# An antibody Fv against a Bilophila transcriptional regulator

The target was a helix-turn-helix transcriptional regulator from Bilophila.

Target sequence: MNTLVLLINQMGLTPAEAARRTGIAYATVWRHCNGTRAISAEDAVRYERGLGISRHLLRPDLWATPVSSVNAGGHS

Starting Fv, with heavy (HC) and light (LC) chains each numbered sequentially: VH: QVQLQQPGADLVRPGVSVKLSCKASGYFYNGNAINWVKQRPGQGLEWIGMIFAKFDKTRLSQKFKDKATLTVDKSSSTAYMQLSSPTSEDSAVYYCARFNFGRLVFDYWGQGTLVTVSA VL: DIVLTQSPASLTVSLGQRATISCRASKSVRVGVLRLLEWYQQKPGQPPKLLIYRGSNLQSGIPARFSGSGSRTDFTLTINPVEADDVATYYCQQVMKLPTTFGGGTKLEIK

Predicted starting complex, target first:
């Protein structure tokens, strides 16, 4: 299971609904959901605008997460 | 600044449906859902369900599907939860809370409404 | 449903000592790099207050003496040093799957 599938399921959206609300082609969204296509930086922004999902959650390799306290135990 | 305003208490007769309110100020609908959480006295927290105003979607715990109905009035930014056929088992504090899909967290909580179902 | 088991149910420590609270999930709460487990503090008559989100991220305004760690199923909240203001009940919550669920709580007291 990938992050996009998790989040749209929690929102109660189908891939088709996600495509309509983001303007991403349905076939592309379907491929994002089944893992056969990586989410481009441009499409991550479209998911954020249309659904409110943070692009940092979809592509953490492209977008730095906000800095947390160094005393938080996040490294373990 | 987001605030979720709930009435402090509601005294309810058994069998008489009650509608709890949660007024959101500063609430942005994109990527956010209003959730409802039950806490009986001295007990833990139990999720009832959520409503996405932007998508007109409701998700309910199976346990509460015949007990709770979630609605929203977008013009007043107020979420509602109706409890049907209340019994003493429904006496609890009911919180509304915002789930933020940008952070994956319940980032704002109302102060809760204490519902007391009298005999 | 994902069941969260907290231990201990209650904990008594001296001021200045370390408190460690455990939360174990019945299924993984990890997707990719995300650990979808949150920690809350609750005092009587108040709503839950977010301390830690996504396993280890300290919420803004929360003192650095609170920290979270863990992996797919086993998570720990650490309070070090414990102060008088920390008397409360602590809950973990998973936001991996609906229904979102909470641990049974851990009551912290100071001796």
């Amino acid at each position: 299971m990938n992050t996009l599938v998790l989040l749209i399921n929690q929102m109660g959206l189908t891939p088709a609904e996600a495509a309509r609300r983001t303007g991403i082609a349905y076939a592309t969204v379907w491929r994002h959901c089944n893992g056969t296509r990586a989410i481009s930086a441009e499409d991550a922004v479209r998911y954020e605008r249309g659904l409110g999902i943070s692009r940092h959650l979809l592509r953490p390799d492209l977008w730095a997460t906000p800095v947390s306290s160094v005393n938080a135990g996040g490294h373990s | 600044q987001v605030q979720l305003q709930q009435p402090g208490a509601d005294l309810v007769r058994p069998g008489v449906s009650v509608k709890l309110s949660c007024k959101a100020s500063g609430y942005f609908y994109n990527g956010n859902a209003i959730n409802w959480v039950k806490q009986r006295p001295g007990q833990g927290l139990e999720w009832i369900g959520m409503i996405f105003a932007k998508f007109d979607k409701t998700r309910l715990s199976q346990k509460f599907k015949d007990k709770a109905t979630l609605t929203v009035d977008k013009s007043s930014s107020t979420a509602y939860m109706q409890l049907s056929s209340p019994t003493s088992e429904d006496s609890a504090v009911y919180y509304c809370a915002r789930f933020n899909f940008g952070r994956l967290v319940f980032d704002y909580w109302g102060q809760g409404t204490l519902v007391t179902v009298s005999a | 449903d994902i069941v969260l088991t907290q231990s201990p149910a209650s904990l008594t420590v001296s001021l200045g000592q370390r408190a460690t609270i455990s939360c174990r999930a019945s299924k993984s709460v990890r997707v990719g790099v995300l650990r979808l487990l949150e920690w809350y503090q609750q005092k009587p008559g108040q709503p839950p207050k977010l301390l830690i989100y996504r396993g280890s991220n300290l919420q803004s305004g929360i003192p650095a003496r609170f920290s979270g760690s863990g992996s797919r199923t086993d998570f720990t909240l650490t309070i070090n040093p414990v102060e008088a203001d920390d008397v409360a009940t602590y809950y973990c919550q998973q936001v991996m799957k609906l229904p979102t669920t909470f641990g049974g709580g851990t009551k912290l007291e100071i001796k």

All structures and outcomes were computed predictions, and binding was never measured.

## The light-chain loops and CDR-H3

In trial 1, valine in place of HC Phe101, aspartate in place of LC Gly32 and tyrosine in place of LC Val33 appeared to improve predicted binding. In a shifted pose, the valine kept target Met11 but lost Leu7 and Gln10. The aspartate hydrogen-bonded to target Thr3, while the tyrosine bonded to the backbone of His56 and Leu57 and lay against Pro60. These gains may have outweighed the losses. The variant became the template, the best design so far and the basis for further substitutions.

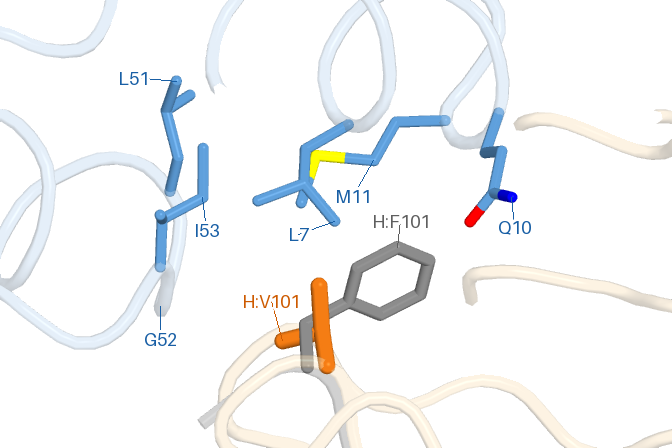
Valine (orange) in place of HC Phe101 (gray), with target Leu7, Gln10 and Met11 (blue). In every panel, a dashed line is a polar contact in that particular model; the description keeps to bonds found in a majority of the models.

The trial 2 variant, with glutamine in place of LC Lys97 and phenylalanine in place of LC Leu98, paralleled the template in modelled binding. Neither residue at LC 97 engaged the target steadily, and the ring took over leucine's contact with target Gln10. The template was retained.

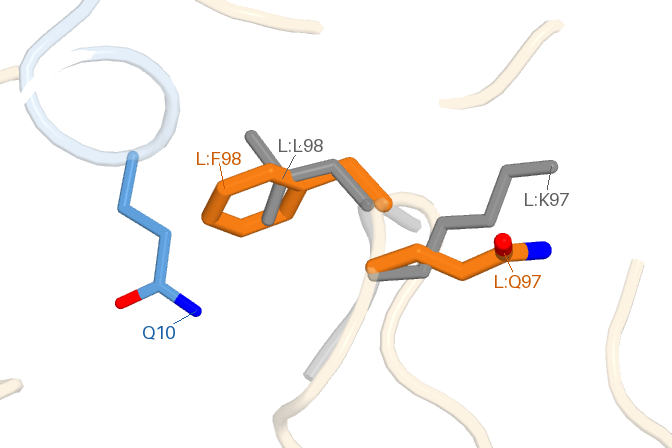
Phenylalanine in place of LC Leu98 and glutamine in place of LC Lys97, with target Gln10.

Against the template, histidine in place of LC Val31 and lysine in place of LC Ser60 (trial 3) were predicted to give a poorer binder. The histidine hydrogen-bonded to the target's N-terminal backbone, but the pose moved and LC Asp32 lost target Asn2 and Thr3, possibly an unfavorable exchange. LC 60 made no lasting contact in either form.

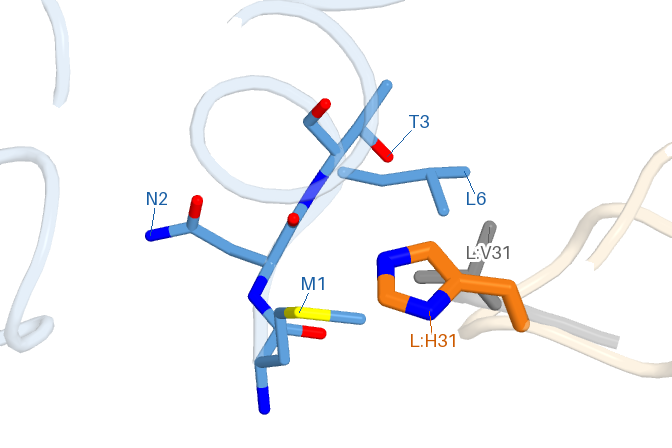
Histidine in place of LC Val31, with target Met1, Asn2, Thr3 and Leu6.

In trial 4, asparagine in place of HC Gly102 and lysine in place of HC Val105 appeared to improve computed binding. Where glycine had only grazed the target, asparagine hydrogen-bonded to the backbone of Gly52 and Ser54 and rested against Ile53. HC 105 had no steady contact before or after, making the amide the likelier contributor, although it was not tested alone and the pose shifted. Both substitutions entered the template.

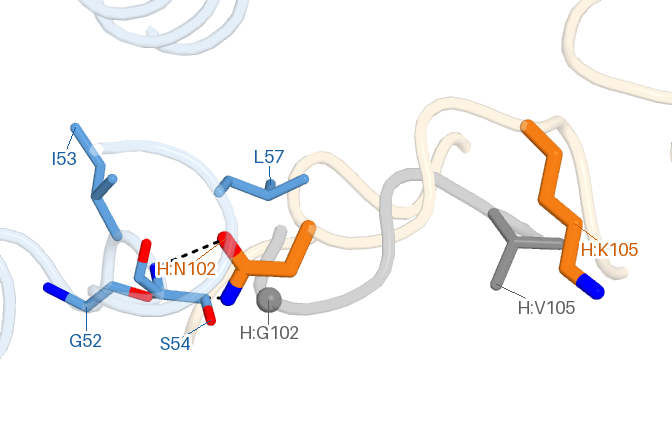
Asparagine in place of HC Gly102 and lysine in place of HC Val105, with target Gly52, Ile53 and Ser54.

The trial 5 variant, with phenylalanine in place of LC Tyr33 and threonine in place of LC Val95, underperformed the template in predicted binding. Lacking a hydroxyl, the ring lost the bond to the backbone of target Leu57, as well as its contact with Pro60. Threonine preserved the backbone hydrogen bond to target Gln10.

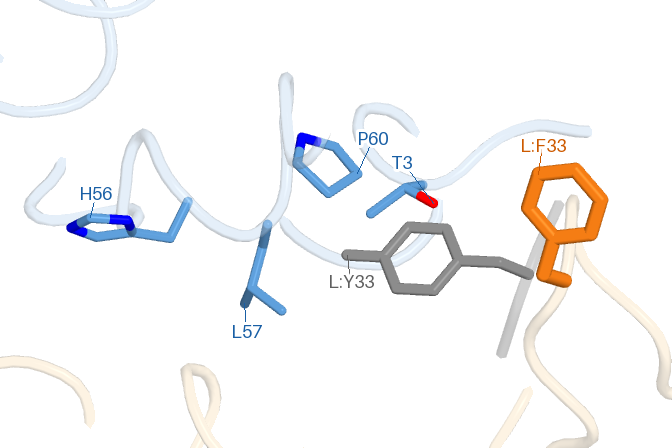
Phenylalanine in place of LC Tyr33, with target Leu57 and Pro60.

## CDR-H3 and the target's hydrophobic surface

Aspartate in place of HC Asn102 and phenylalanine in place of HC Leu104 (trial 6) were predicted to leave the Fv a much poorer binder than the template. The phenylalanine kept target Leu6 and Leu7 and added Leu57, but the aspartate lost Gly52 and Ile53. Unlike an amide, a carboxylate cannot donate a hydrogen bond to a backbone carbonyl, which may explain part of the decline.

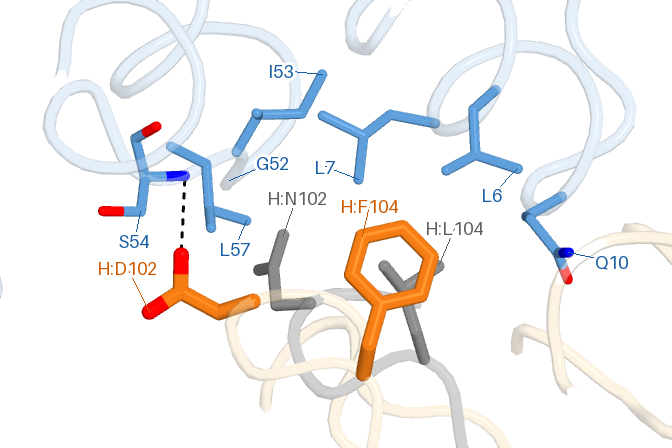
Aspartate in place of HC Asn102 and phenylalanine in place of HC Leu104, with target Leu6, Leu7, Gly52 and Ser54.

In trial 7, methionine in place of HC Phe99 and serine in place of HC Leu104 appeared to impair modelled binding severely. Methionine maintained contact with target Gln10. Serine hydrogen-bonded to that residue but gave up target Leu6 and Leu7, suggesting that a polar bond could not replace leucine's hydrophobic packing.

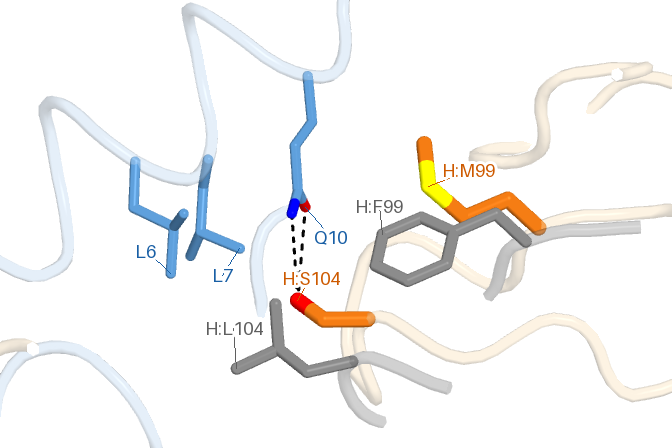
Serine in place of HC Leu104 and methionine in place of HC Phe99, with target Leu6, Leu7 and Gln10.

The trial 8 variant, with proline in place of HC Val101 and phenylalanine in place of LC Leu36, fell far below the template in predicted binding. The template's valine by then reached target Leu7, Gln10 and Met11, whereas proline reached only Met11. The pose moved and HC Asn102 lost target Gly52 and Ile53, perhaps because proline constrained the loop. LC 36 still met target Leu6.

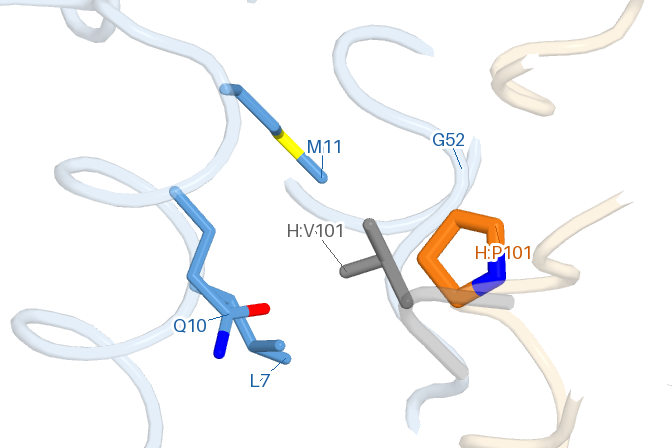
Proline in place of HC Val101, with target Leu7, Gln10 and Met11.

Against the template, isoleucine in place of HC Phe52, glutamine in place of HC Val101 and threonine in place of LC Tyr33 (trial 9) were predicted to yield a poorer binder. Both HC positions kept target Met11, but glutamine lost Leu7 and Gln10, and the short threonine reached neither Leu57 nor Pro60. HC Leu104 also parted from target Leu6 and Leu7.

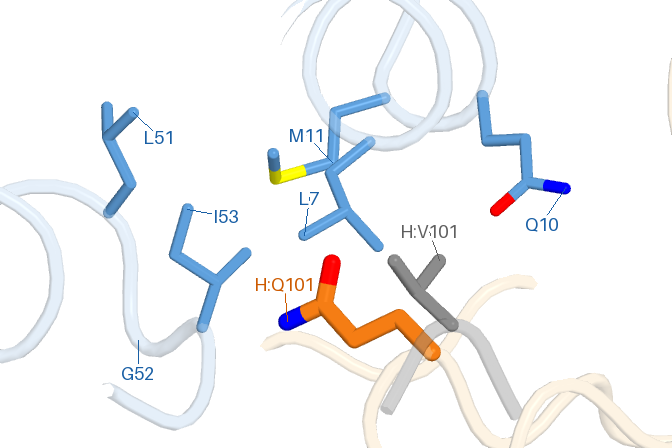
Glutamine in place of HC Val101, with target Leu7, Gln10 and Met11.

In trial 10, proline in place of HC Asn102 and arginine in place of LC Lys97 appeared to impair computed binding greatly. Proline, which has no hydrogen-bond donor, forfeited the bonds to target Gly52 and Ser54, again suggesting a role for the amide. Arginine only brushed target Met1, against which lysine had rested.

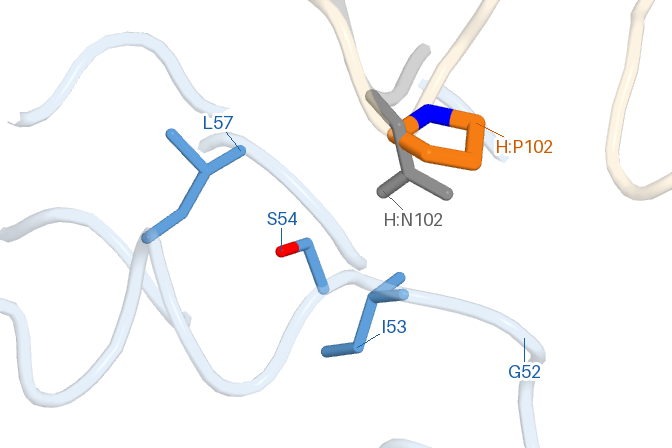
Proline in place of HC Asn102, with target Gly52, Ile53 and Ser54.

## CDR-H2 and the other binding loops

The trial 11 variant, with valine in place of HC Ala33, glycine in place of HC Lys57 and phenylalanine in place of LC Tyr33, matched the template in predicted binding and was not adopted. The lysine's salt bridge to target Glu17 and the tyrosine's bond to Leu57 disappeared, although this time the ring stayed on Pro60. New contacts from HC Met50 to target Met11 and Gly12, and from HC Phe55 to target Arg21, may have compensated.

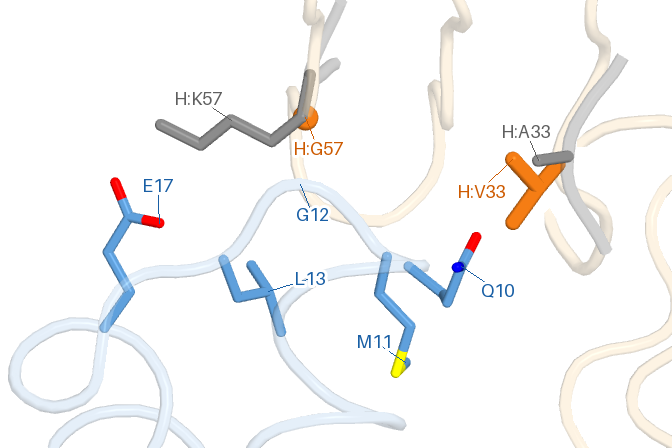
Glycine in place of HC Lys57 and valine in place of HC Ala33, with target Gln10, Gly12 and Glu17.

Glutamine in place of HC Phe55, tryptophan in place of HC Val101 and phenylalanine in place of LC Arg54 (trial 12) were predicted to make a far poorer binder than the template. HC 55 exchanged packing against target Met11, Leu13, Arg21 and Leu51 for a hydrogen bond to the Leu51 backbone, probably uncovering nonpolar surface. Despite its bulk, tryptophan contacted only target Met11 in the shifted pose. LC 54 lost a marginal contact with target Leu57.

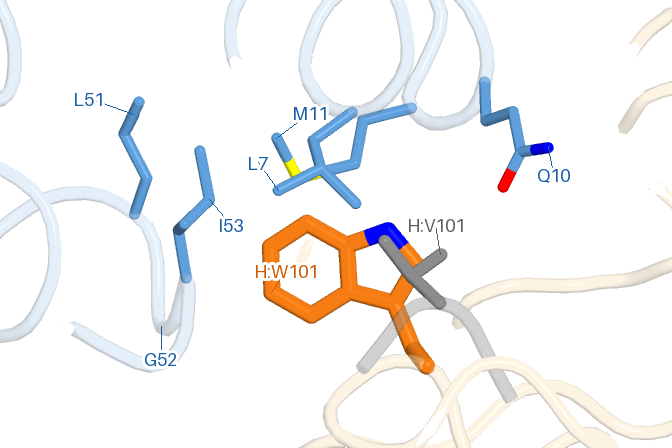
Tryptophan in place of HC Val101, with target Leu7, Gln10 and Met11.

In trial 13, valine in place of HC Leu104, lysine in place of LC Tyr33 and tyrosine in place of LC Leu36 appeared to impair modelled binding sharply. The pose changed, and the shorter valine met target Leu57 instead of Leu6 and Leu7. Lysine lost target Leu57 and Pro60, while LC 36 stayed on target Leu6. Both losses plausibly contributed.

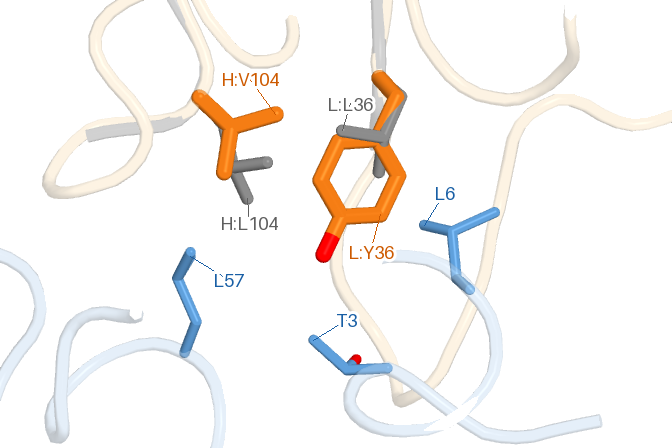
Valine in place of HC Leu104 and tyrosine in place of LC Leu36, with target Leu6 and Leu57 and the old binder laid onto the new pose.

The trial 14 variant, with asparagine in place of HC Phe52 and phenylalanine in place of LC Leu98, outperformed the template in predicted binding and replaced it. The new ring settled against target Gln10, which leucine had only skimmed in this template, while HC 52 largely withdrew from target Met11. The contacts did not fully explain the gain, since the same LC substitution had accompanied no improvement in trial 2.

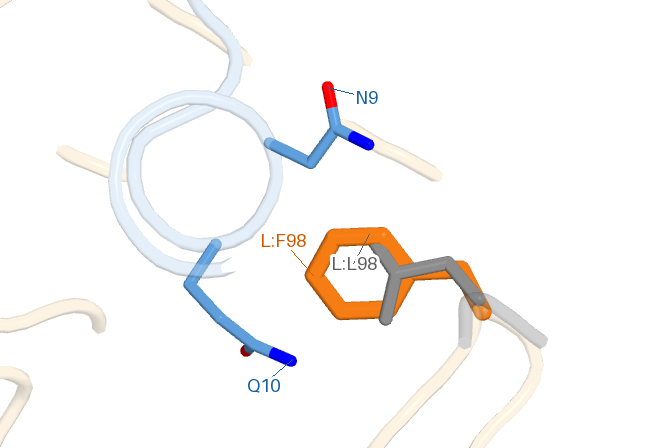
Phenylalanine in place of LC Leu98, with target Asn9 and Gln10.

Against the new template, tyrosine in place of HC Asn32 and arginine in place of HC Lys54 (trial 15) were predicted to leave binding essentially unchanged. HC 32 remained without steady contact. Arginine hydrogen-bonded to the backbone of target Gly50 and Leu51, where lysine had hardly engaged, but this brought no evident benefit and the template was kept.

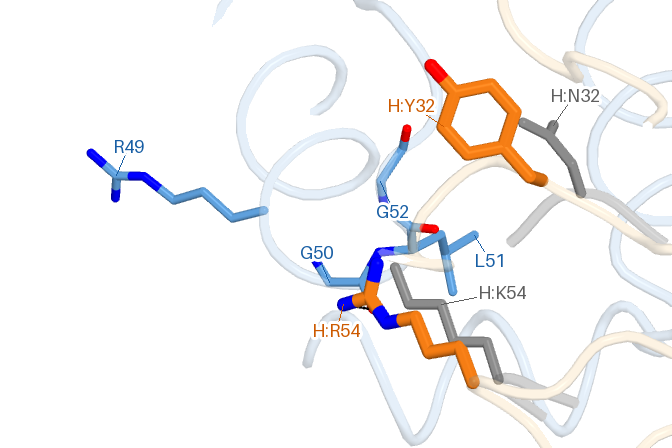
Arginine in place of HC Lys54 and tyrosine in place of HC Asn32, with target Gly50 and Leu51.

## The whole interface

The best design came from trial 14 and also carried the substitutions of trials 1 and 4. It was predicted to bind far better than the starting Fv.

Final sequence: VH: QVQLQQPGADLVRPGVSVKLSCKASGYFYNGNAINWVKQRPGQGLEWIGMINAKFDKTRLSQKFKDKATLTVDKSSSTAYMQLSSPTSEDSAVYYCARFNVNRLKFDYWGQGTLVTVSA VL: DIVLTQSPASLTVSLGQRATISCRASKSVRVDYLRLLEWYQQKPGQPPKLLIYRGSNLQSGIPARFSGSGSRTDFTLTINPVEADDVATYYCQQVMKFPTTFGGGTKLEIK

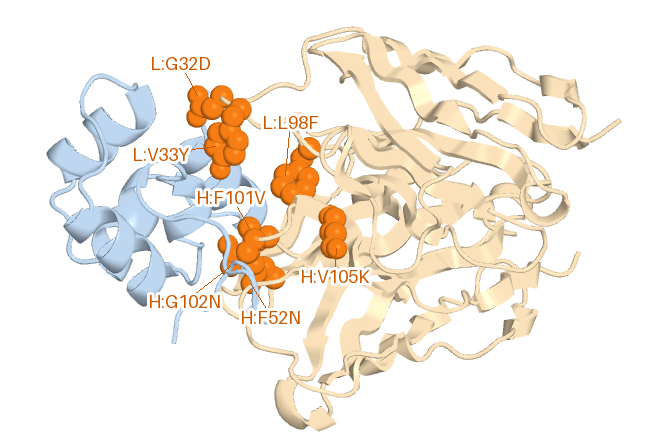
The final complex, with the target pale blue, the binder pale orange and side chains that differ from the start as orange spheres.

The predictions favored hydrophobic packing supported by hydrogen bonds to the target's backbone. HC Leu104 covered target Leu6 and Leu7, HC Phe55 covered target Met11, Leu13, Arg21 and Leu51, and rings at HC 99 and LC 98 met target Gln10. The preferred polar groups were an amide at HC 102 for target Gly52 and Ser54, aspartate at LC 32 for target Thr3, and tyrosine at LC 33 for target Leu57, although that hydroxyl and the HC Lys57 salt bridge were dispensable in one combination.

The predictions disfavored variants that replaced HC Phe55, Asn102 or Leu104, placed proline, glutamine or tryptophan at HC 101, or removed the ring at LC 33. Because substitutions were always made together, each of these preferences remained an inference.